# Fitting a nanobody to ArsD

The starting design is a nanobody that sits against loops and a helical patch of its target, the arsenical resistance operon transcriptional repressor ArsD from Bacillota. All structures and changes in binding described here are computed, and none has been measured.

Target sequence: MENQTKTKIIVYGLKNDAPAQSGGCGCGPEGCGPQATMGEMYDEMVADLSGKMDNLEFEFIDVMENDLDDESEVVDLMKKEFPIPYVQINDKLRFYGGISSQAIYNDITKA

Starting nanobody: QVQLVESGGGLVQPGRSLRLSCAASGYTVSSHRHAWYRQAPGKQRELVASISSRGSTDYADSVKGRFTISRDNGKNTVYLQMNSLKPEDTAVYYCNVLYGLYWGQGTQVTVSS

Backbone model:
Amino acid sequence: MENQTKTKIIVYGLKNDAPAQSGGCGCGPEGCGPQATMGEMYDEMVADLSGKMDNLEFEFIDVMENDLDDESEVVDLMKKEFPIPYVQINDKLRFYGGISSQAIYNDITKA
Amino acid sequence: QVQLVESGGGLVQPGRSLRLSCAASGYTVSSHRHAWYRQAPGKQRELVASISSRGSTDYADSVKGRFTISRDNGKNTVYLQMNSLKPEDTAVYYCNVLYGLYWGQGTQVTVSS
């Protein structure tokens, strides 16, 4: 019997749109793929992290295709005008404005 | 494709009324929070009114009692009824969805003699 807890990574964004702040995804001043959509960035993150780590669960939630809880951290960040995409790790919002595989990896593996 | 189009602006005399419309396409209006903002020349954009997905409304103090936000889910449209207009209401009015995720292009309201 495997005794491992899966790490849940959820990205909130717009599947077919690019982030408003290209540099927020961990790229240089010119941005990393300013034409890449948040869905594409998510898929790249999934591929990269799945190659480095076990016991991960991934989900992309398109904020226009889903009802959002008005009291959620996601809505709280939207009210404060933090740019999407948002990255939630184990039910806690950790990053915004981009999807960085390295930042997520570091967050999960810090010790 | 999400789109918001405002209409109904114009030039009116003080004390008159206007109704602004924000026609939405690409999503269902009743599923999300909408708001009207306005921006006068040389000023910061300010929140005027909002309506939650559940229909709860909120208003800036400067417009309470004069403006009413509403929606018609059958027409997929959000409205701003503006009564007792004052010169200070002169601005470009914008609608948005989900706290500014998408914005319309705006409609000019001018209140002047």
């Amino acid at each position: 019997m495997e005794n491992q807890t899966k790490t849940k990574i959820i990205v909130y964004g717009l599947k077919n749109d690019a982030p408003a702040q290209s540099g927020g995804c961990g790229c240089g001043p010119e941005g990393c793929g300013p034409q890449a959509t948040m869905g594409e960035m998510y898929d790249e993150m999934v591929a990269d992290l799945s190659g480095k780590m076990d016991n991960l669960e991934f989900e992309f939630i398109d904020v226009m295709e889903n009802d959002l809880d008005d009291e959620s951290e996601v809505v709280d960040l939207m009210k404060k005008e933090f740019p999407i995409p948002y990255v939630q790790i184990n039910d806690k919002l950790r990053f915004y404005g981009g999807i960085s595989s390295q930042a997520i990896y570091n967050d999960i593996t810090k010790a | 494709q999400v789109q918001l189009v405002e209409s109904g602006g114009g030039l009116v005399q003080p004390g008159r009324s206007l109704r602004l419309s924000c026609a939405a396409s690409g999503y269902t209006v009743s599923s999300h929070r909408h708001a009207w903002y306005r921006q006068a020349p040389g000023k910061q954009r300010e929140l005027v009114a909002s309506i939650s997905s559940r229909g709860s409304t909120d208003y800036a103090d400067s417009v309470k009692g004069r403006f009413t936000i509403s929606r018609d889910n059958g027409k997929n449209t959000v409205y701003l009824q503006m009564n007792s207009l004052k010169p200070e209401d002169t601005a470009v009015y914008y609608c948005n969805v989900l706290y500014g995720l998408y914005w319309g292009q705006g409609t000019q309201v001018t209140v002047s003699s």

Residues are numbered sequentially along each chain, not by an antibody scheme. In the nanobody's CDR1 loop, Y27 and H32 rest on target M64. In CDR3, L98, L101 and Y102 gather around the same methionine and between them reach target L14, D17, V63 and I84, while binder Y99 lies against the helical patch.

## Around M64 and the acidic loop

The first mutant carries V97L in CDR3, where the valine only grazes target M64. It is a poorer predicted binder than the starting design. No reliable bound arrangement emerges, so the contacts cannot say why the longer side chain is unwelcome.

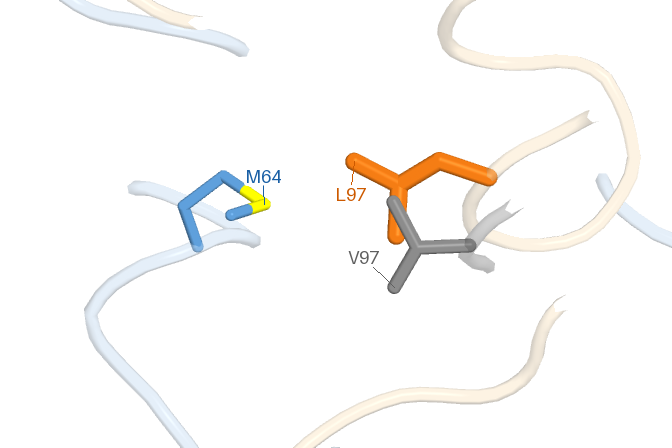
V97L beside target M64, with the old side chain in gray, the new one in orange and the target in blue. Throughout, dashed lines are the polar contacts of just the one model drawn; some don't hold up in repeat predictions, and the text doesn't count them.

S31R replaces a CDR1 serine that just reaches target D67. This mutant is expected to be a stronger binder and becomes the running best. The arginine forms a salt bridge with D67 and lies along target E65 and N66, so a long, positive side chain seems to suit this acidic loop. Nearby, binder V97 settles onto target M64, and binder L98 trades M64 for target L68 and M78.

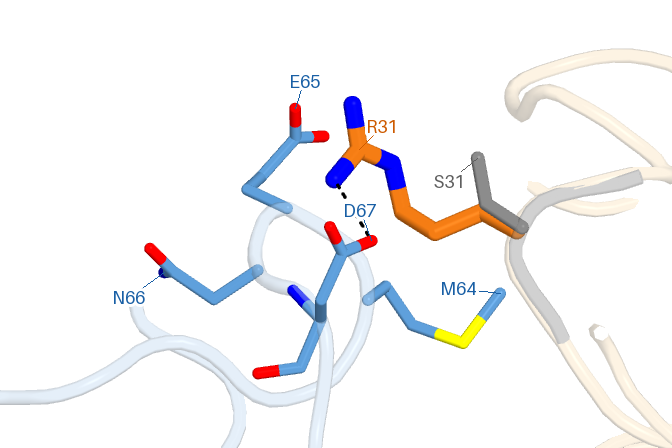
S31R with target M64, E65, N66 and D67.

In CDR2, S53N changes a serine at the very edge of contact with target D70. Predicted binding is about the same, and the substitution is not kept. The asparagine finds no lasting partner, which probably explains the lack of effect.

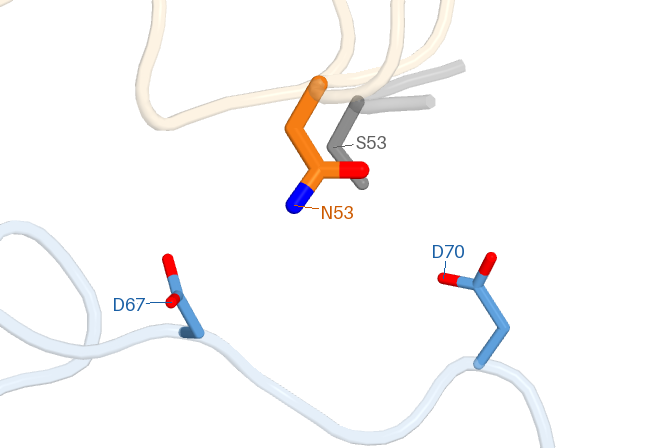
S53N near target D67 and D70.

## The CDR3 patch and its surroundings

Y99N and L101V come together in CDR3. The tyrosine lies on target V75, M78 and K79, and the leucine on target L14, M64 and I84. The result is a far poorer predicted binder, with no dependable placement on ArsD. Both replacements are smaller and may give up nonpolar packing, though their effects cannot be separated here.

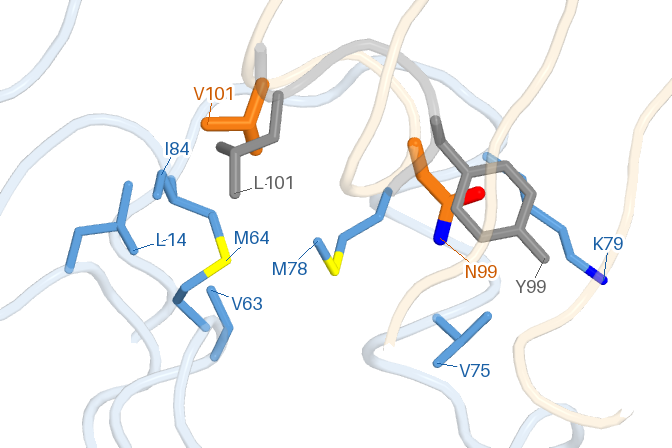
Y99N and L101V among target residues including L14, M64, V75, M78, K79 and I84.

D58E lengthens a CDR2 aspartate that has no consistent contact with the target. The mutant is expected to bind about as well as the running best, which stays unchanged. Glutamate keeps the charge and likewise touches nothing steadily.

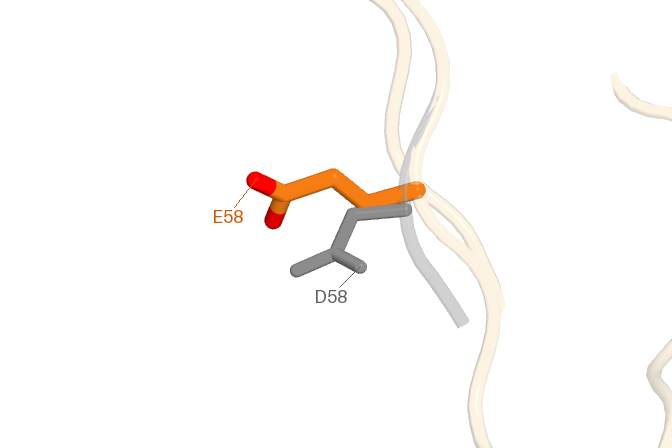
D58E, with no target residue close enough to draw.

L101Y puts an aromatic ring in place of the leucine that meets target L14, M64 and I84. A weaker binder is expected. The tyrosine keeps L14 and I84 but leaves M64. Binder L98 shifts from target L68 to M64, and binder Y99 gains a hydrogen bond to target D70, while binder R31 loses target E65 and its salt bridge to D67. The bulkier ring may nudge the whole nanobody into a less favorable position.

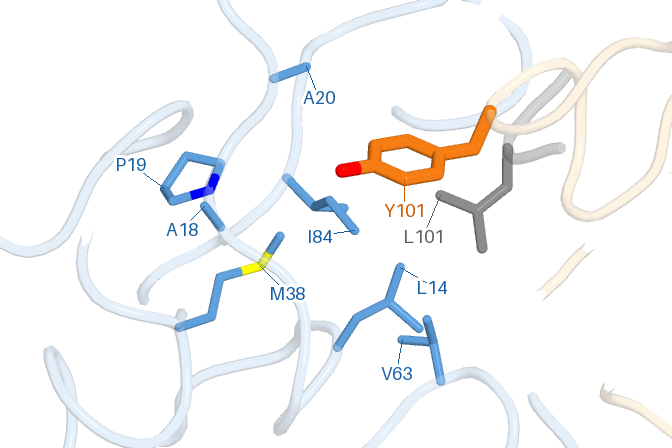
L101Y with nearby target residues, including L14, V63 and I84.

V97L returns, now in the design carrying R31, where the valine sits against target M64. Again the mutant is a poorer predicted binder, and its position on the target is uncertain. The repeat suggests that the compact, beta-branched valine fits this spot or supports the loop better than leucine does.

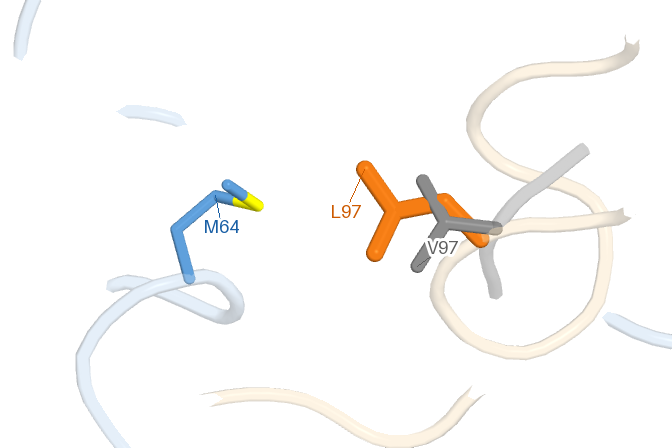
V97L and target M64.

The next mutant combines L98F with Y102V. Binder L98 touches target V63, L68 and M78, while Y102 rests on target L14 and M64 and hydrogen-bonds to D17. The pair is expected to make a weaker binder. Phenylalanine keeps the leucine's partners and adds M64, but valine only brushes L14, and binder Y99 slips off target M78. Losing the contacts of Y102 is a plausible cause, although neither substitution is tested alone.

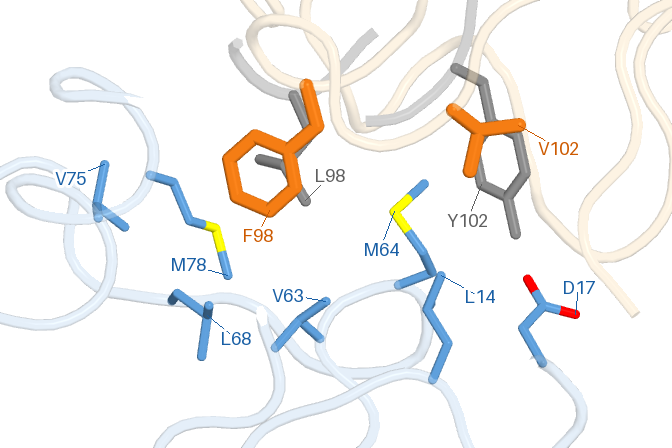
L98F and Y102V with target L14, D17, V63, M64, L68, V75 and M78.

L98G removes the side chain that meets target V63, L68 and M78. This is a far poorer predicted binder, for which no trustworthy complex emerges. Glycine probably leaves the hydrophobic patch uncovered, and it may also loosen CDR3.

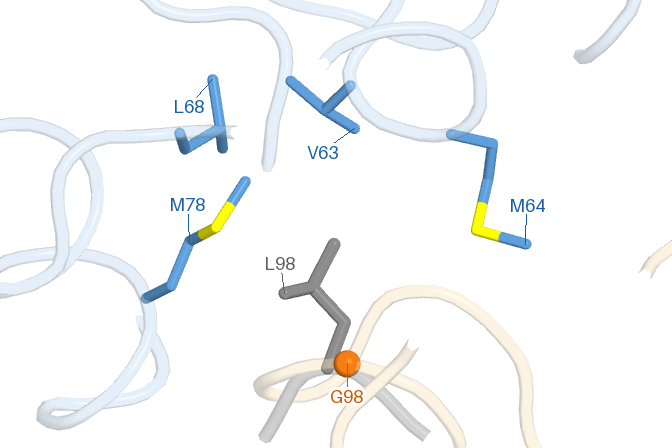
L98G facing target V63, M64, L68 and M78.

One position along, Y99L exchanges the ring lying on target V75, M78 and K79 for a branched aliphatic group. The mutant is expected to be a much weaker binder and cannot be placed reliably. Hydrophobicity alone seems insufficient here, and the helix may call for the reach and flat face of tyrosine.

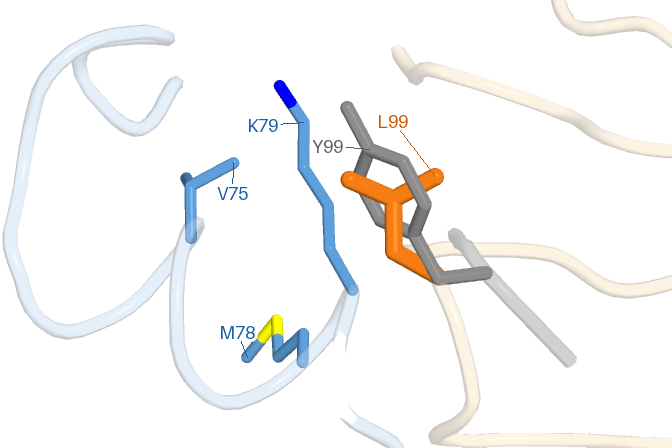
Y99L beside target V75, M78 and K79.

With L98H, an imidazole replaces the leucine among target V63, L68 and M78. Predicted binding is far poorer than for the running best. There is no dependable structure to inspect, but a small, polar ring is probably a bad match for these greasy neighbors.

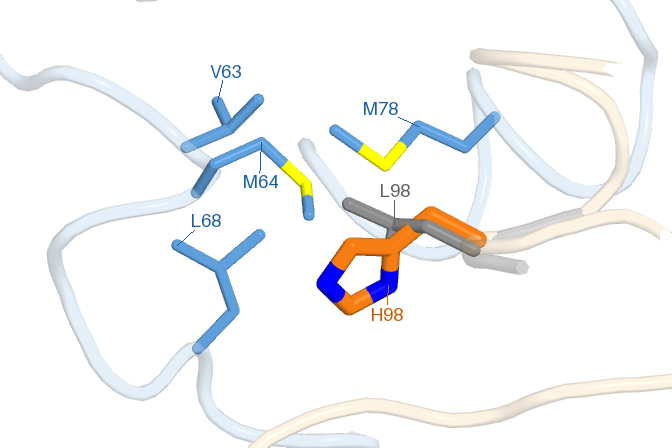
L98H with target V63, M64, L68 and M78.

In CDR1, H32Y enlarges a histidine that both presses against target M64 and hydrogen-bonds to its backbone. A much weaker binder is expected, and the bound arrangement becomes uncertain. Tyrosine carries its polar group farther out, so it may be unable to reproduce that hydrogen bond in the available space.

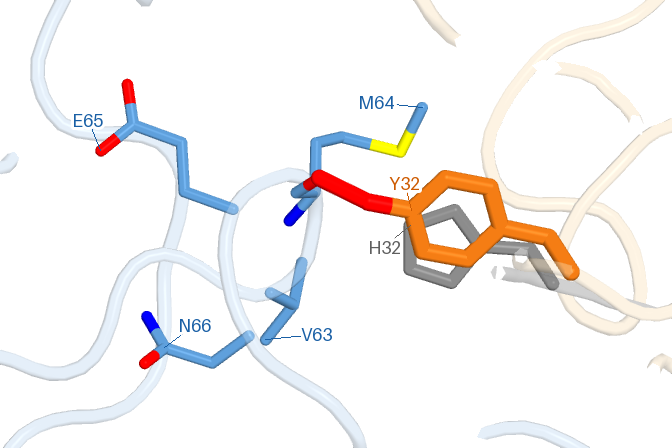
H32Y alongside target V63, M64, E65 and N66.

L98Y brings a phenol ring to the leucine's site on target V63, L68 and M78. The mutant is a far better predicted binder, and L98Y joins S31R in the running best. The tyrosine keeps L68 and M78, gives up V63, and reaches target M64 and V75. Binder S52 and the backbone of S53 gain hydrogen bonds to target D70, and binder R31 swaps packing on target E65 for a hydrogen bond to its backbone. Meanwhile, binder Y99 and Y102 release target V75 and M64, respectively. A large ring spanning loop and helix may seat the nanobody so that CDR2 can engage.

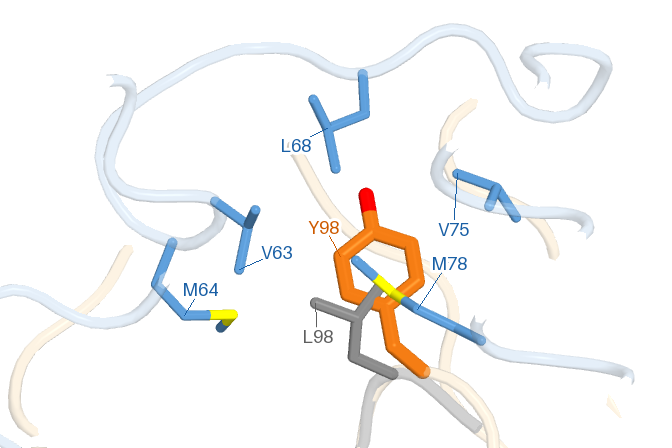
L98Y among target V63, M64, L68, V75 and M78.

## CDR1 and CDR2 along the acidic loop

R31K and S53N arrive as a pair. The arginine holds target D67, N66 and the backbone of E65, and the serine now hydrogen-bonds to target D70 through both backbone and side chain. This mutant is expected to be a far weaker binder. Lysine hardly reaches D67, while asparagine turns from D70 to hydrogen-bond with target D67 and the backbone of L68. Positive charge may not be enough without arginine's broad guanidinium group, but the paired change leaves that unproven.

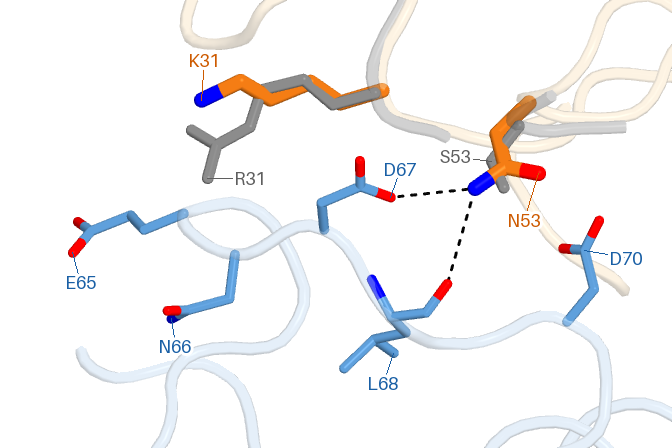
R31K and S53N with target E65, N66, D67, L68 and D70.

H32V places a small nonpolar residue where histidine touches target M64 and bonds to its backbone. The outcome is a far poorer predicted binder. Valine still touches M64 but makes no hydrogen bond. Despite some new packing elsewhere, binder R31 loses target N66 and the D67 salt bridge, and the backbone of binder S53 lets go of target D70. Taken with H32Y, this suggests that the histidine's hydrogen bond aligns the neighboring polar contacts.

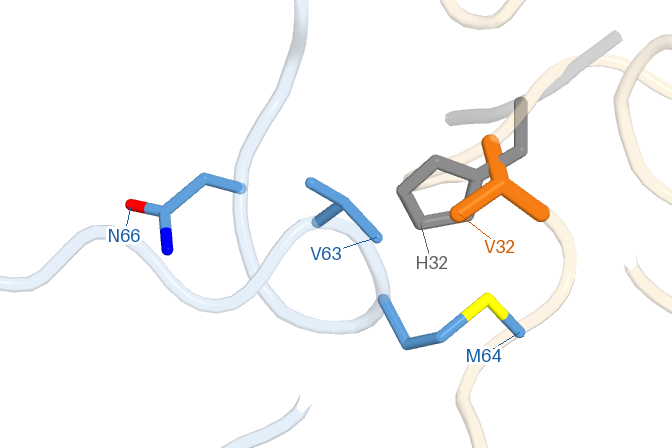
H32V next to target V63, M64 and N66.

S56R adds a positive charge at a CDR2 position with no stable target contact. The mutant is neither a better nor a poorer predicted binder, and serine stays. The arginine also finds no partner, so added charge apparently does little without an acidic residue in reach.

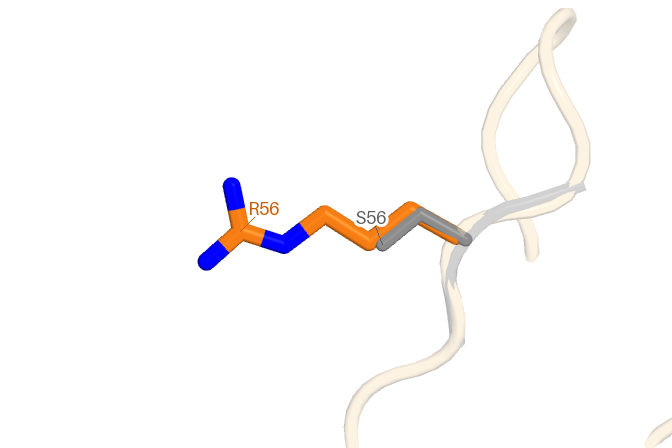
S56R, with no target residue near enough to be shown.

R33T is combined with S53N. Binder R33 only skims target D70, to which S53 is hydrogen-bonded. The mutant is expected to be a stronger binder, and both substitutions enter the running best. Threonine makes no steady contact, and asparagine bonds to the backbone of target L68. Binder S52 and R54 now lean on D70 and binder D58 forms a salt bridge with target K79, though binder R31 loses target N66. The gain may come from CDR2 settling closer, but neither substitution is tested alone in this background.

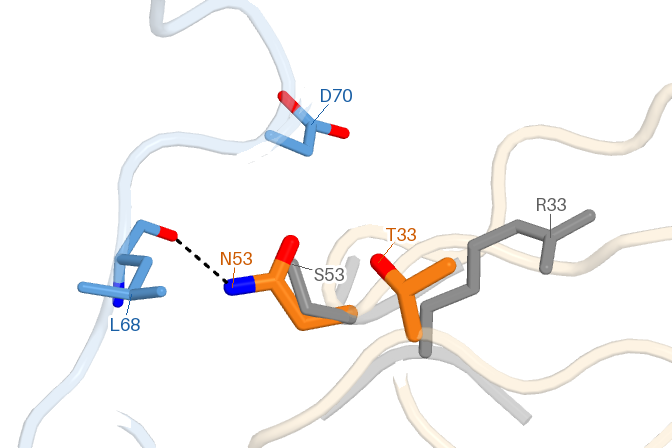
R33T and S53N with target L68 and D70.

## The flank by L14 and D17

Y27F and Y102R alter two binder tyrosines. Y27 lies on target M64, and Y102 touches target L14 and hydrogen-bonds to D17. Expected binding is essentially unchanged, so neither substitution is carried forward. Phenylalanine keeps the M64 contact, while arginine makes a salt bridge with D17 and leaves L14. The new charge pair may roughly offset the lost packing.

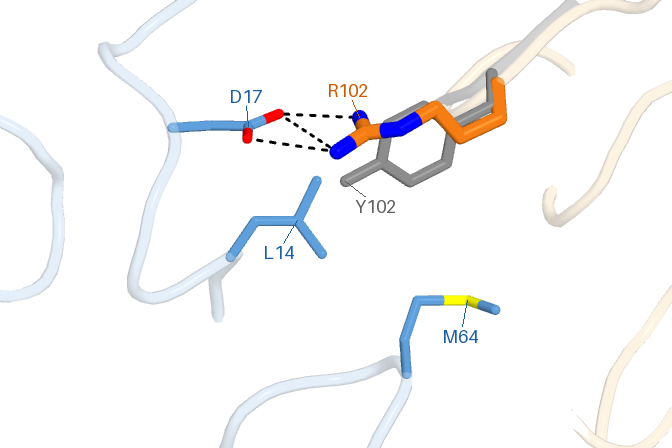
Y102R with target L14, D17 and M64.

## The whole interface

The best design overall carries S31R, R33T, S53N and L98Y. It is a far better predicted binder than the starting nanobody, and its interface is modelled with confidence.

Final nanobody: QVQLVESGGGLVQPGRSLRLSCAASGYTVSRHTHAWYRQAPGKQRELVASISNRGSTDYADSVKGRFTISRDNGKNTVYLQMNSLKPEDTAVYYCNVYYGLYWGQGTQVTVSS

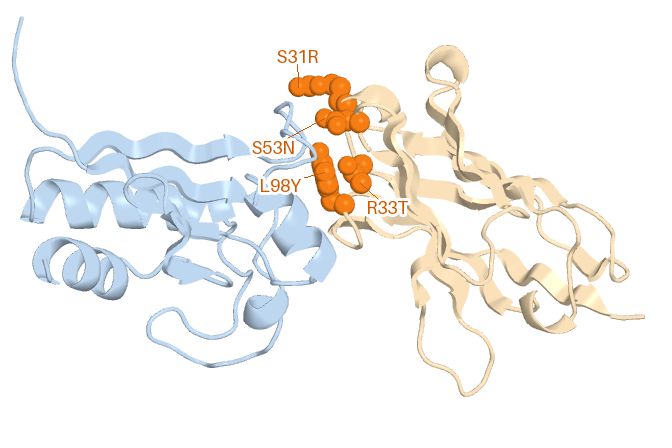
The final complex, with ArsD in pale blue, the nanobody in pale orange and the side chains that differ from the start as orange spheres.

The predictions favor a binder that covers the hydrophobic surface formed by target M64, L68 and M78 with large aromatic rings, namely tyrosines at binder positions 98 and 99. Beside them, they favor valine at 97, leucine at 101, and a histidine at 32 that hydrogen-bonds to the target's M64 backbone. Binder positions 27 and 102 look more tolerant, at least when the first stays aromatic and the second still reaches target D17.

Around this core, the predictions favor charges placed directly opposite their partners. Binder R31 pairs with target D67, and the final model also links binder R54 to target D69 and D70, binder D58 to target K79, and framework R45 to target E81. Binder T33 and N53 are favored as a pair.

The changes to avoid, on these predictions, are glycine or histidine at binder position 98, leucine in place of the ring at 99, extra bulk at 97 or 101, and tyrosine or valine at 32. Lysine at 31 and valine at 102 are also suspect, though each appears only alongside another substitution.